# Shaping a minibinder to a hemerythrin-like domain

The binder covers a surface assembled from both ends of its target, a hemerythrin-like domain-containing protein from Polyporaceae. This surface includes the target's N-terminal tail and first helix, a positively charged stretch of a later helix, and a loop near the C-terminus. The binder is a helical miniprotein of 92 residues. All structures and outcomes described here are computed predictions, with no assay behind them.

Target sequence: MSLDIIEILKTDEDNIHDLYIRWKAAQTTDKIAIGNTLMREMFVHGDAKSISVYNSFEYNLGLKKDADMNRKVHDQIKQYILEADRAQPGSQEYDSAIKRAVDIFLQHSQAEDQQLRQAEKKLSVEESDKLARAFLKARRNASTNQLSPKKEFVSVKTPLPQV

Starting binder: MARLRRRIDRSLDDIERLVAANRAELGEERYERARRKIEEIRGVSDEDFLRTFLELLRILFGAEGDDDDEQFDPEPMLAYLERRIRRHKRRQ

Backbone model:
Amino acid sequence: MSLDIIEILKTDEDNIHDLYIRWKAAQTTDKIAIGNTLMREMFVHGDAKSISVYNSFEYNLGLKKDADMNRKVHDQIKQYILEADRAQPGSQEYDSAIKRAVDIFLQHSQAEDQQLRQAEKKLSVEESDKLARAFLKARRNASTNQLSPKKEFVSVKTPLPQV
Amino acid sequence: MARLRRRIDRSLDDIERLVAANRAELGEERYERARRKIEEIRGVSDEDFLRTFLELLRILFGAEGDDDDEQFDPEPMLAYLERRIRRHKRRQ
Repeated sequence: MSLDIIEILKTDEDNIHDLYIRWKAAQTTDKIAIGNTLMREMFVHGDAKSISVYNSFEYNLGLKKDADMNRKVHDQIKQYILEADRAQPGSQEYDSAIKRAVDIFLQHSQAEDQQLRQAEKKLSVEESDKLARAFLKARRNASTNQLSPKKEFVSVKTPLPQV
Repeated sequence: MARLRRRIDRSLDDIERLVAANRAELGEERYERARRKIEEIRGVSDEDFLRTFLELLRILFGAEGDDDDEQFDPEPMLAYLERRIRRHKRRQ
């Protein structure tokens, strides 16, 4: 069976939404591990899309304008993640940066869904499977070296396939 | 293991229906291998259960060609199948 790139991306997006619900409900000390996981997941998701999905938009599908705009949105998300990373967990600055990063991420994911469905119409089943596998590989190999080292994380709701 | 076994067992009929719905994509040879493997899972001992499920995953998601060394983590792959099953049910 082929992998479906849209279902793979939605799994990540659902996990980030779930982490954010958990983060908002958590006591201040519990927020640290959830927040570390939110930052990691948004960071690696954006980098993985940039070298897989958005490369396909740019080089294979004639959608360079969309690819460039989507990369810029993920760069903006990263800047808020870096603000949160520099802030003290539990501070207003930390909470505001996390909230802003997640708000932009979820809004972007919703807006991007239509682009992805239109792009998928231009892909064969085989091309969609290769793109999904490319995204999963890129995500697995993504680095968080720009973030301060973290010791505490929580599990995501639905782990992604390792293919 | 017991929790994963029960989760897989609950999904086997839905997995079989999903495999059947994707028969044209799989091709007849892979489809028949997947069908036989699903029946094998239903009858296998607890000792062999996980190995047999991983063999099904390789039939379904293994890259075309000679990548027999692919290793799947069964829990994330089952979660993916569960998402596909939910999508399949919504389209009916």

Each candidate makes one or more swaps in the best design so far and is judged against it.

## The target's two ends

The first candidate carries R3Y in binder helix 1 and E70D in a binder loop, and the predicted hold on the target tightens. Arg3 had no steady contact, whereas Tyr3 lies against the target's Ser155 and Pro159. Glu70 only grazed the target's Arg133, while the shorter Asp70 forms a salt bridge with it. The pose also shifts, bringing binder Arg7 to target Lys157 and binder Gln71 to target Arg140. Either swap could explain the gain, and both are carried forward.

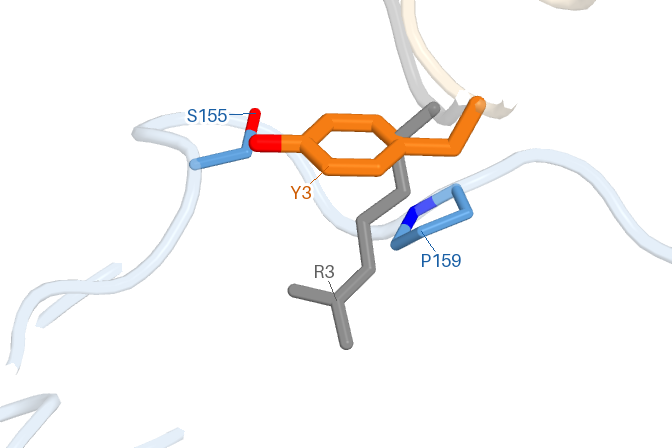
R3Y near target Ser155 and Pro159, with the old binder laid onto the new pose; close-ups show old side chains in gray, new ones in orange and target residues in blue. Here and below, any dashes link polar atoms that lie close in one sampled model; the text counts only contacts that most of the models share.

Swapped into the best design so far, E25M, D69E and E75Y are predicted to impair binding severely. No reliable pose emerges. Binder Glu25 had hydrogen-bonded to target Ser2, and Glu75 to target Ser155 and the backbone of Val156, while Asp69 was peripheral. Losing the polar contacts may matter, but the swaps cannot be separated, and all are dropped.

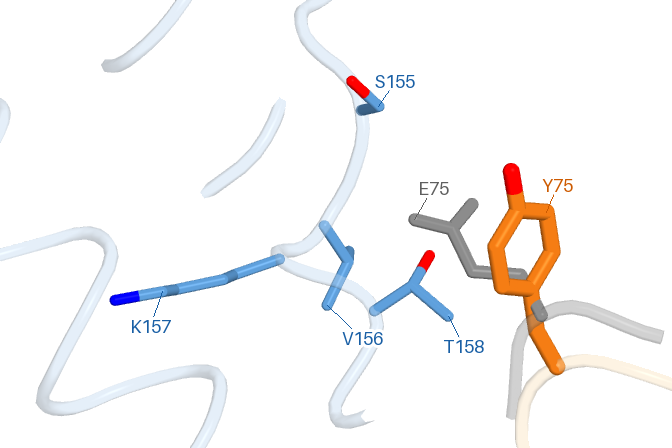
E75Y beside target Ser155, Val156, Lys157 and Thr158.

Relative to the best design so far, Y3H, R7K and E25T make the modelled interaction much weaker. The binder's position becomes uncertain. These helix 1 swaps shorten the side chains that met the target's Pro159, Lys157 and Ser2, respectively. Reduced reach is a plausible cause, though no single swap can be blamed.

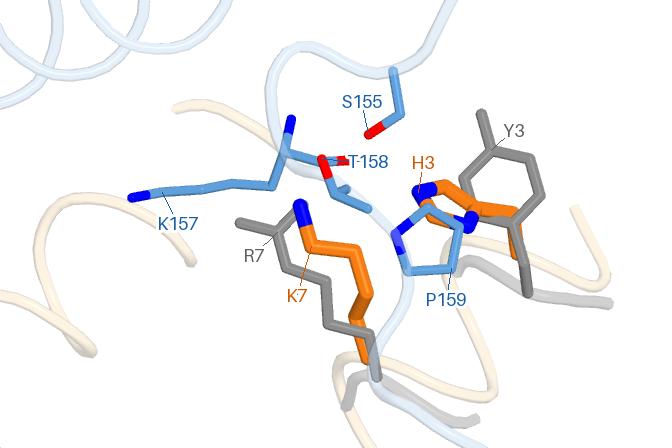
Y3H and R7K laid onto the earlier pose, near target Ser155, Lys157 and Pro159.

Made alone, Y3E destabilizes the predicted complex. Binder Glu3 still touches target Pro159 but no longer meets Ser155, and binder Glu75 slips off target Val156. A flat aromatic ring probably covers this proline-containing loop better than a flexible acid does, so Tyr3 stays.

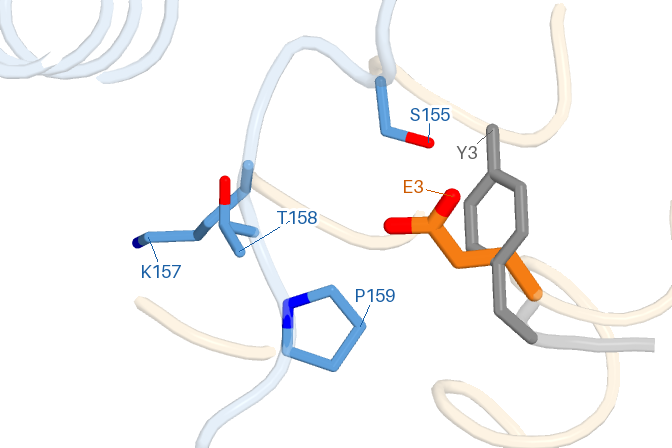
Y3E beside target Ser155, Lys157, Thr158 and Pro159.

## Binder helices 3 and 4

The computed effect of R10Q, R83Y and R84W on binding is a large reduction. The model cannot place this candidate with confidence. Binder Arg10 had rested on target Leu160, Arg83 had formed salt bridges with target Glu7 and Asp14, and Arg84 had only brushed the target's N-terminal tail. Together the swaps strip away positive charge and add bulky rings to helix 4.

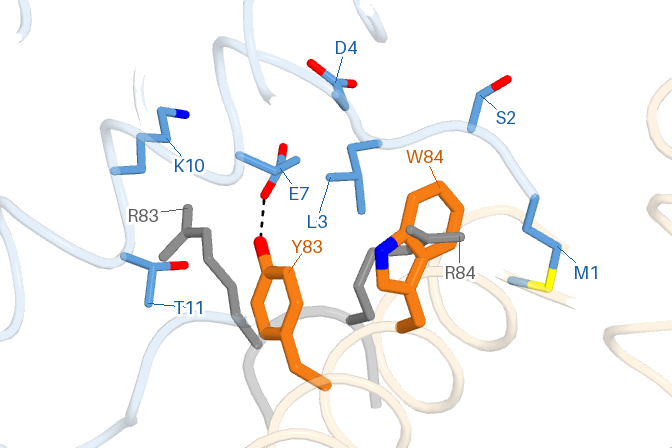
R83Y and R84W near target Met1, Ser2, Asp4, Glu7, Lys10 and Thr11.

With R83Y alone, the predicted hold loosens sharply. Again there is no dependable pose, so this swap is sufficient for a loss like the previous one. Tyrosine cannot replace the binder arginine's charge pairing with target Glu7 and Asp14, which appears to outweigh any repulsion from the target's nearby Lys10. Arg83 is retained.

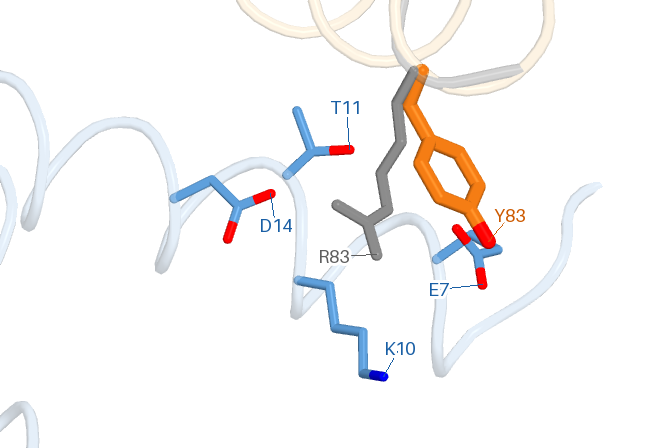
R83Y laid onto the earlier pose, beside target Glu7, Lys10, Thr11 and Asp14.

Introduced together in helix 4, Y80K and R86D are expected to impair binding greatly. The model settles on no clear arrangement. Binder Tyr80 had packed against target Leu3, Glu7 and Ile8 and hydrogen-bonded to the backbone of Asp4, a partly hydrophobic setting that probably suits lysine poorly. Asp86 would remove the binder's like-charge encounter with target Lys157, but its separate effect is unknown.

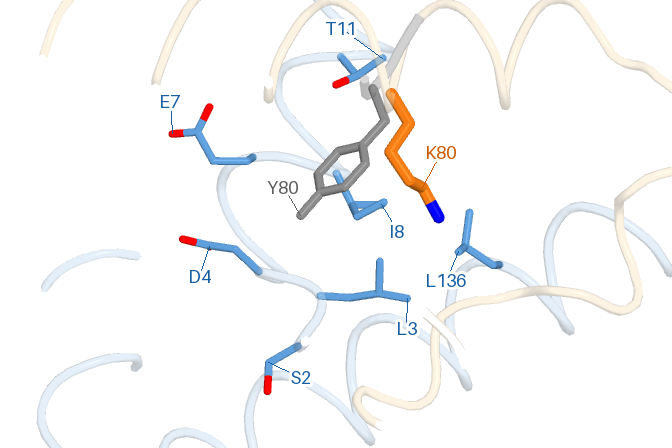
Y80K laid onto the earlier pose, near target Leu3, Asp4, Glu7 and Ile8.

Compared with the best design so far, F61L makes the predicted interaction far weaker. It leaves no trustworthy pose. Phe61, in binder helix 3, had nestled against target Met1 and Leu3 while its backbone hydrogen-bonded to target Arg133. Leucine is hydrophobic too, so the result suggests that the ring's size and shape matter. Phe61 stays.

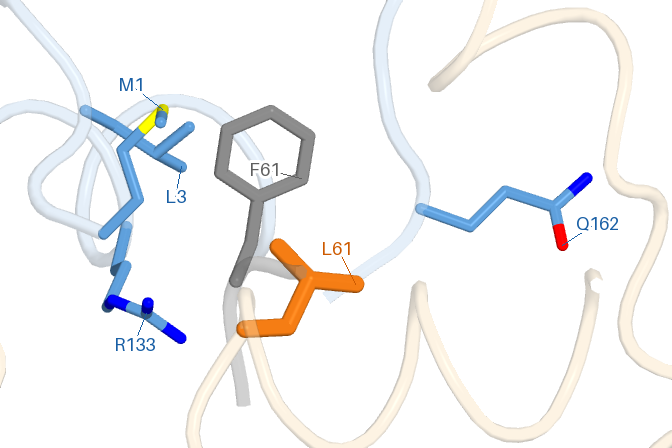
F61L among target Met1, Leu3, Arg133 and Gln162.

The swap Y80F destabilizes the modelled complex. Binder Phe80 still meets target Leu3 and Glu7 and now touches Pro161, but it loses Ile8 and has no hydroxyl for the backbone of Asp4. The pose shifts, separating binder Tyr3 and Arg7 from target Pro159 and Lys157, although other contacts form. The hydroxyl seems to help set the binder's position, and tyrosine is kept.

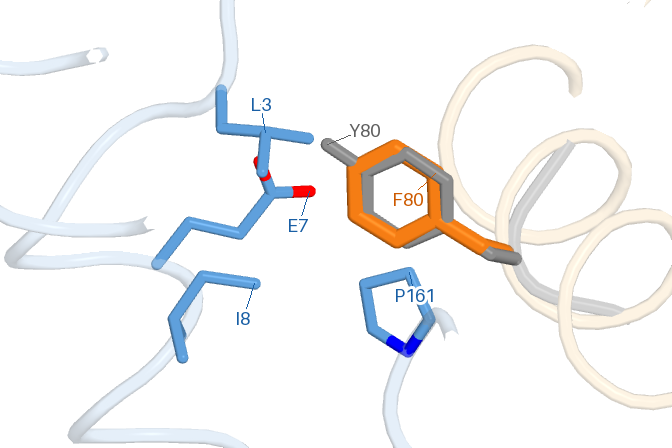
Y80F near target Leu3, Glu7, Ile8 and Pro161, with the old binder laid onto the new pose.

The predicted effect of E75P on binding is a steep reduction. No convincing pose remains. Proline cannot make the hydrogen bonds that binder Glu75 offered to target Ser155 and the backbone of Val156, and it may also distort helix 4. Either cause is plausible, and Glu75 stays.

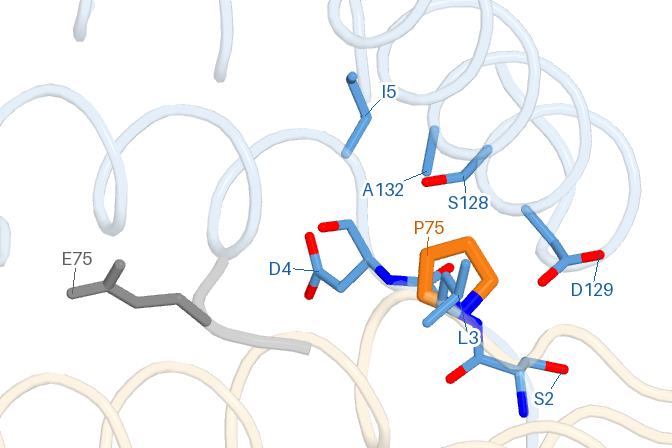
E75P laid onto the earlier pose, with target residues including Leu3, Asp4, Ser128 and Ala132.

## The binder loop and helix 4 across two target helices

With Q71Y in the binder loop, the computed hold tightens. Gln71 had touched only target Arg140. Tyr71 spreads across the target's Arg133, Leu136, Lys137 and Arg140 and hydrogen-bonds to Arg133; an aromatic ring is well suited to lying along such long side chains. Binder Asp66 and Asp68 also gain salt bridges to target Lys137 and Arg140, respectively. A few contacts elsewhere lapse, but this candidate becomes the best design so far.

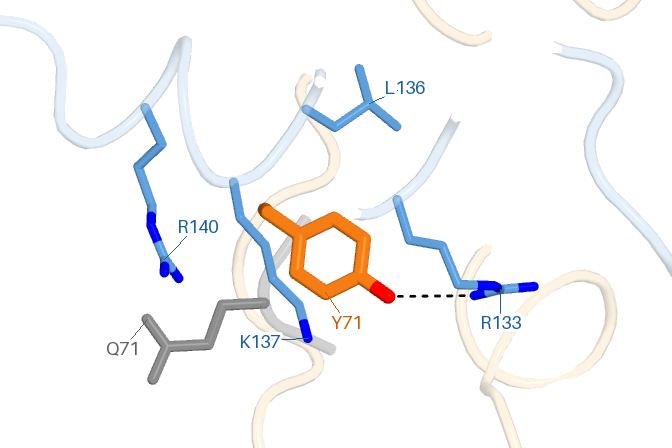
Q71Y beside target Arg133, Leu136, Lys137 and Arg140.

Added to that design, A79S boosts predicted binding. Ala79, in binder helix 4, scarcely reached the target, whereas Ser79 hydrogen-bonds to target Asn15. Binder Pro76 also comes to rest on target Arg139. Serine probably helps by supplying a polar partner with little extra bulk, and it is carried forward.

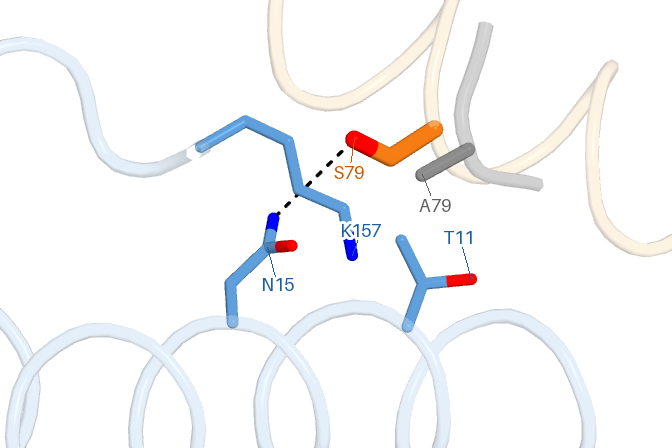
A79S near target Thr11, Asn15 and Lys157.

Relative to the best design so far, V19A and R84M make the modelled interaction stronger. Binder position 19, in helix 1, has no steady target contact with either residue. Met84 gives up the arginine's hydrogen bond to the backbone of target Ser2 and lies along target Glu7, while binder Leu60 stops packing against target Met1. These contacts do not clearly explain the gain. Both swaps are kept.

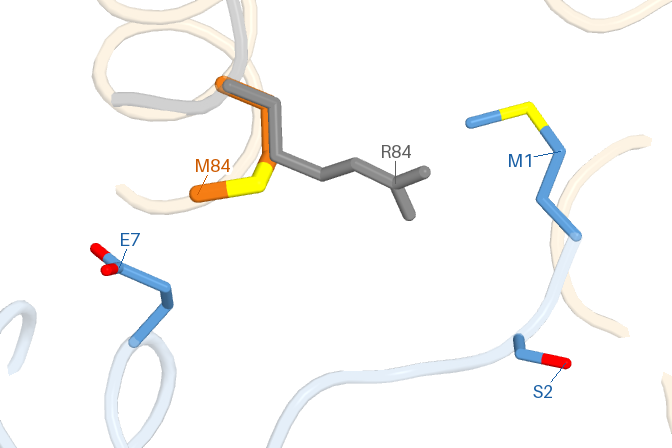
R84M near target Met1, Ser2 and Glu7.

The swap R83V destabilizes the predicted complex. Binder Val83 hardly reaches target Glu7 and Thr11, and the salt bridges to Glu7 and Asp14 disappear. Since both a large aromatic residue and a small aliphatic one have fallen short here, arginine's combination of charge and reach is the likely requirement. Arg83 stays.

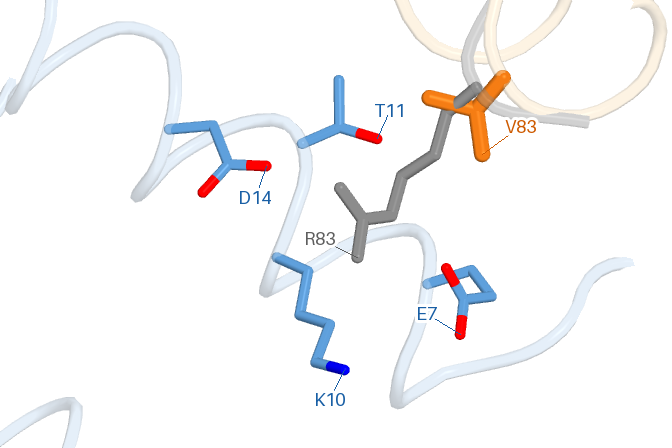
R83V beside target Glu7, Lys10, Thr11 and Asp14.

The expected effect of I8V, F72L and P76F on binding is an improvement. Binder position 8 has no steady target contact before or after, and Leu72 only grazes the target's Leu136, on which Phe72 had packed. Pro76 had touched just target Arg139, but Phe76 reaches the target's Ile8, Thr11, Asp12, Leu136 and Arg139. A ring spanning two target helices is an attractive explanation, although it is not tested alone. All three swaps are carried forward.

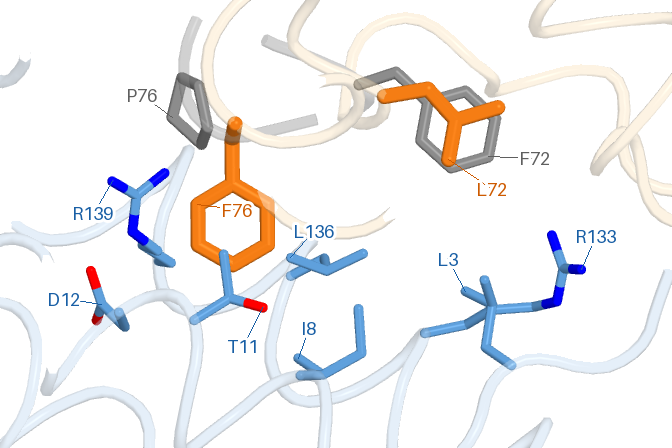
P76F and F72L near target Ile8, Thr11, Asp12, Leu136 and Arg139.

## The flanks of the interface

With Y3E and Y71Q, the predicted hold loosens. In the best design so far, binder Tyr3 lies along target Lys157 through Leu160 and hydrogen-bonds to the backbone of Thr158; Glu3 keeps only Pro159. Binder Gln71 hydrogen-bonds to target Arg140 but leaves Arg133, Leu136 and Lys137, and the salt bridges from binder Asp66 and Asp68 vanish. The result agrees with the earlier single swaps at these positions, and both tyrosines stay.

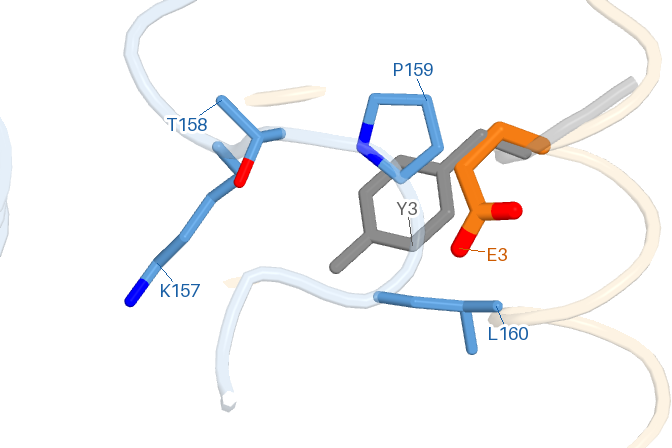
Y3E beside target Lys157, Thr158, Pro159 and Leu160.

Swapped into binder helix 4, R87K does not appreciably alter predicted binding. Lys87 preserves the arginine's salt bridge to target Asp4 and adds one to Glu7. Either positive side chain appears adequate, and the extra pairing brings no clear benefit. The design keeps Arg87.

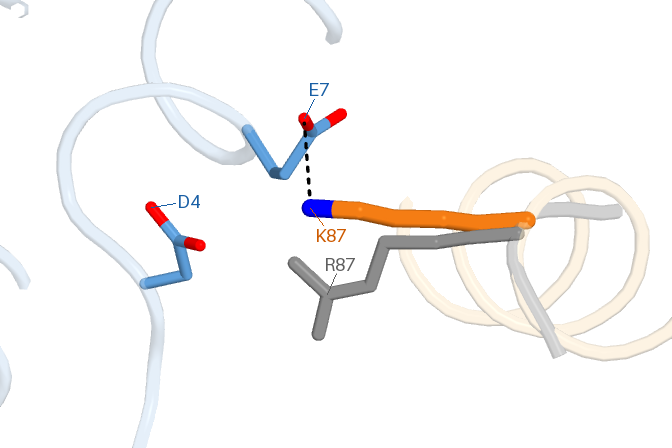
R87K beside target Asp4 and Glu7.

Against the best design so far, R6L makes the computed interaction neither clearly stronger nor weaker. Arg6, in binder helix 1, had rested on target Leu160, while Leu6 finds no steady partner. Binder Glu25 gains some packing on target Ser2. The arginine's contact seems dispensable, but the swap offers no advantage and is not adopted.

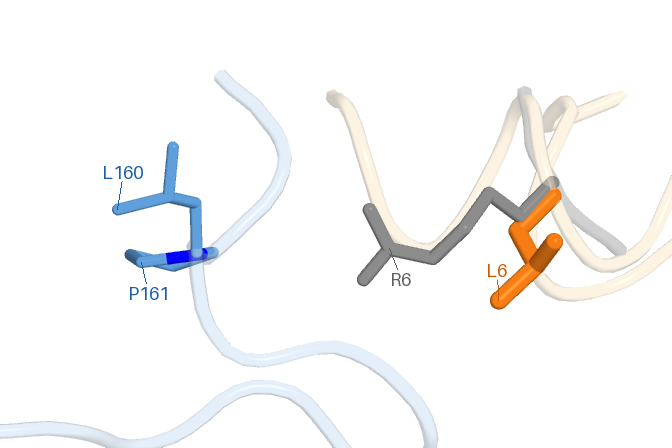
R6L near target Leu160 and Pro161.

## What the target surface wants

The best design overall carries R3Y, I8V, V19A, E70D, Q71Y, F72L, P76F, A79S and R84M. It is predicted to bind far better than the starting design, with a confidently modelled interface.

Final binder: MAYLRRRVDRSLDDIERLAAANRAELGEERYERARRKIEEIRGVSDEDFLRTFLELLRILFGAEGDDDDDYLDPEFMLSYLERMIRRHKRRQ

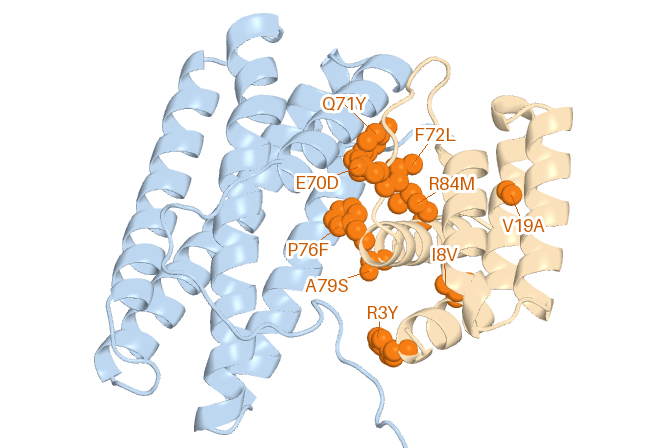
The whole final complex, with the target in pale blue, the binder in pale orange and side chains that differ from the start as orange spheres.

The predictions favor aromatic side chains spread across this surface. Binder Phe61 covers target Met1 and Leu3, and Tyr80 combines packing on target Leu3 and Ile8 with a hydrogen bond to the backbone of Asp4. Binder Tyr3 follows the target's C-terminal loop, and Tyr71 lies along its positively charged helix. Binder Phe76 spans two target helices, though its support comes only from a combined change.

Around these rings, the predictions favor complementary charges: binder Arg83 facing target Glu7 and Asp14, either arginine or lysine at binder position 87 facing target Asp4, and the binder's loop aspartates facing target Lys137 and Arg140. Serine is favored over alanine at binder position 79, although its hydrogen bond to target Asn15 is not evident in the final model. Binder Glu25 and Glu75 maintain hydrogen bonds to target Ser2 and Ser155, but neither is shown on its own to need its acidic group.

The changes to avoid, on these predictions, are an uncharged residue at binder position 83, an acid at position 3, proline at position 75, and a return to glutamine at position 71. Even conservative swaps, leucine for Phe61 or phenylalanine for Tyr80, are disfavored, which suggests that the target's N-terminal patch needs a close match in both shape and hydrogen bonding.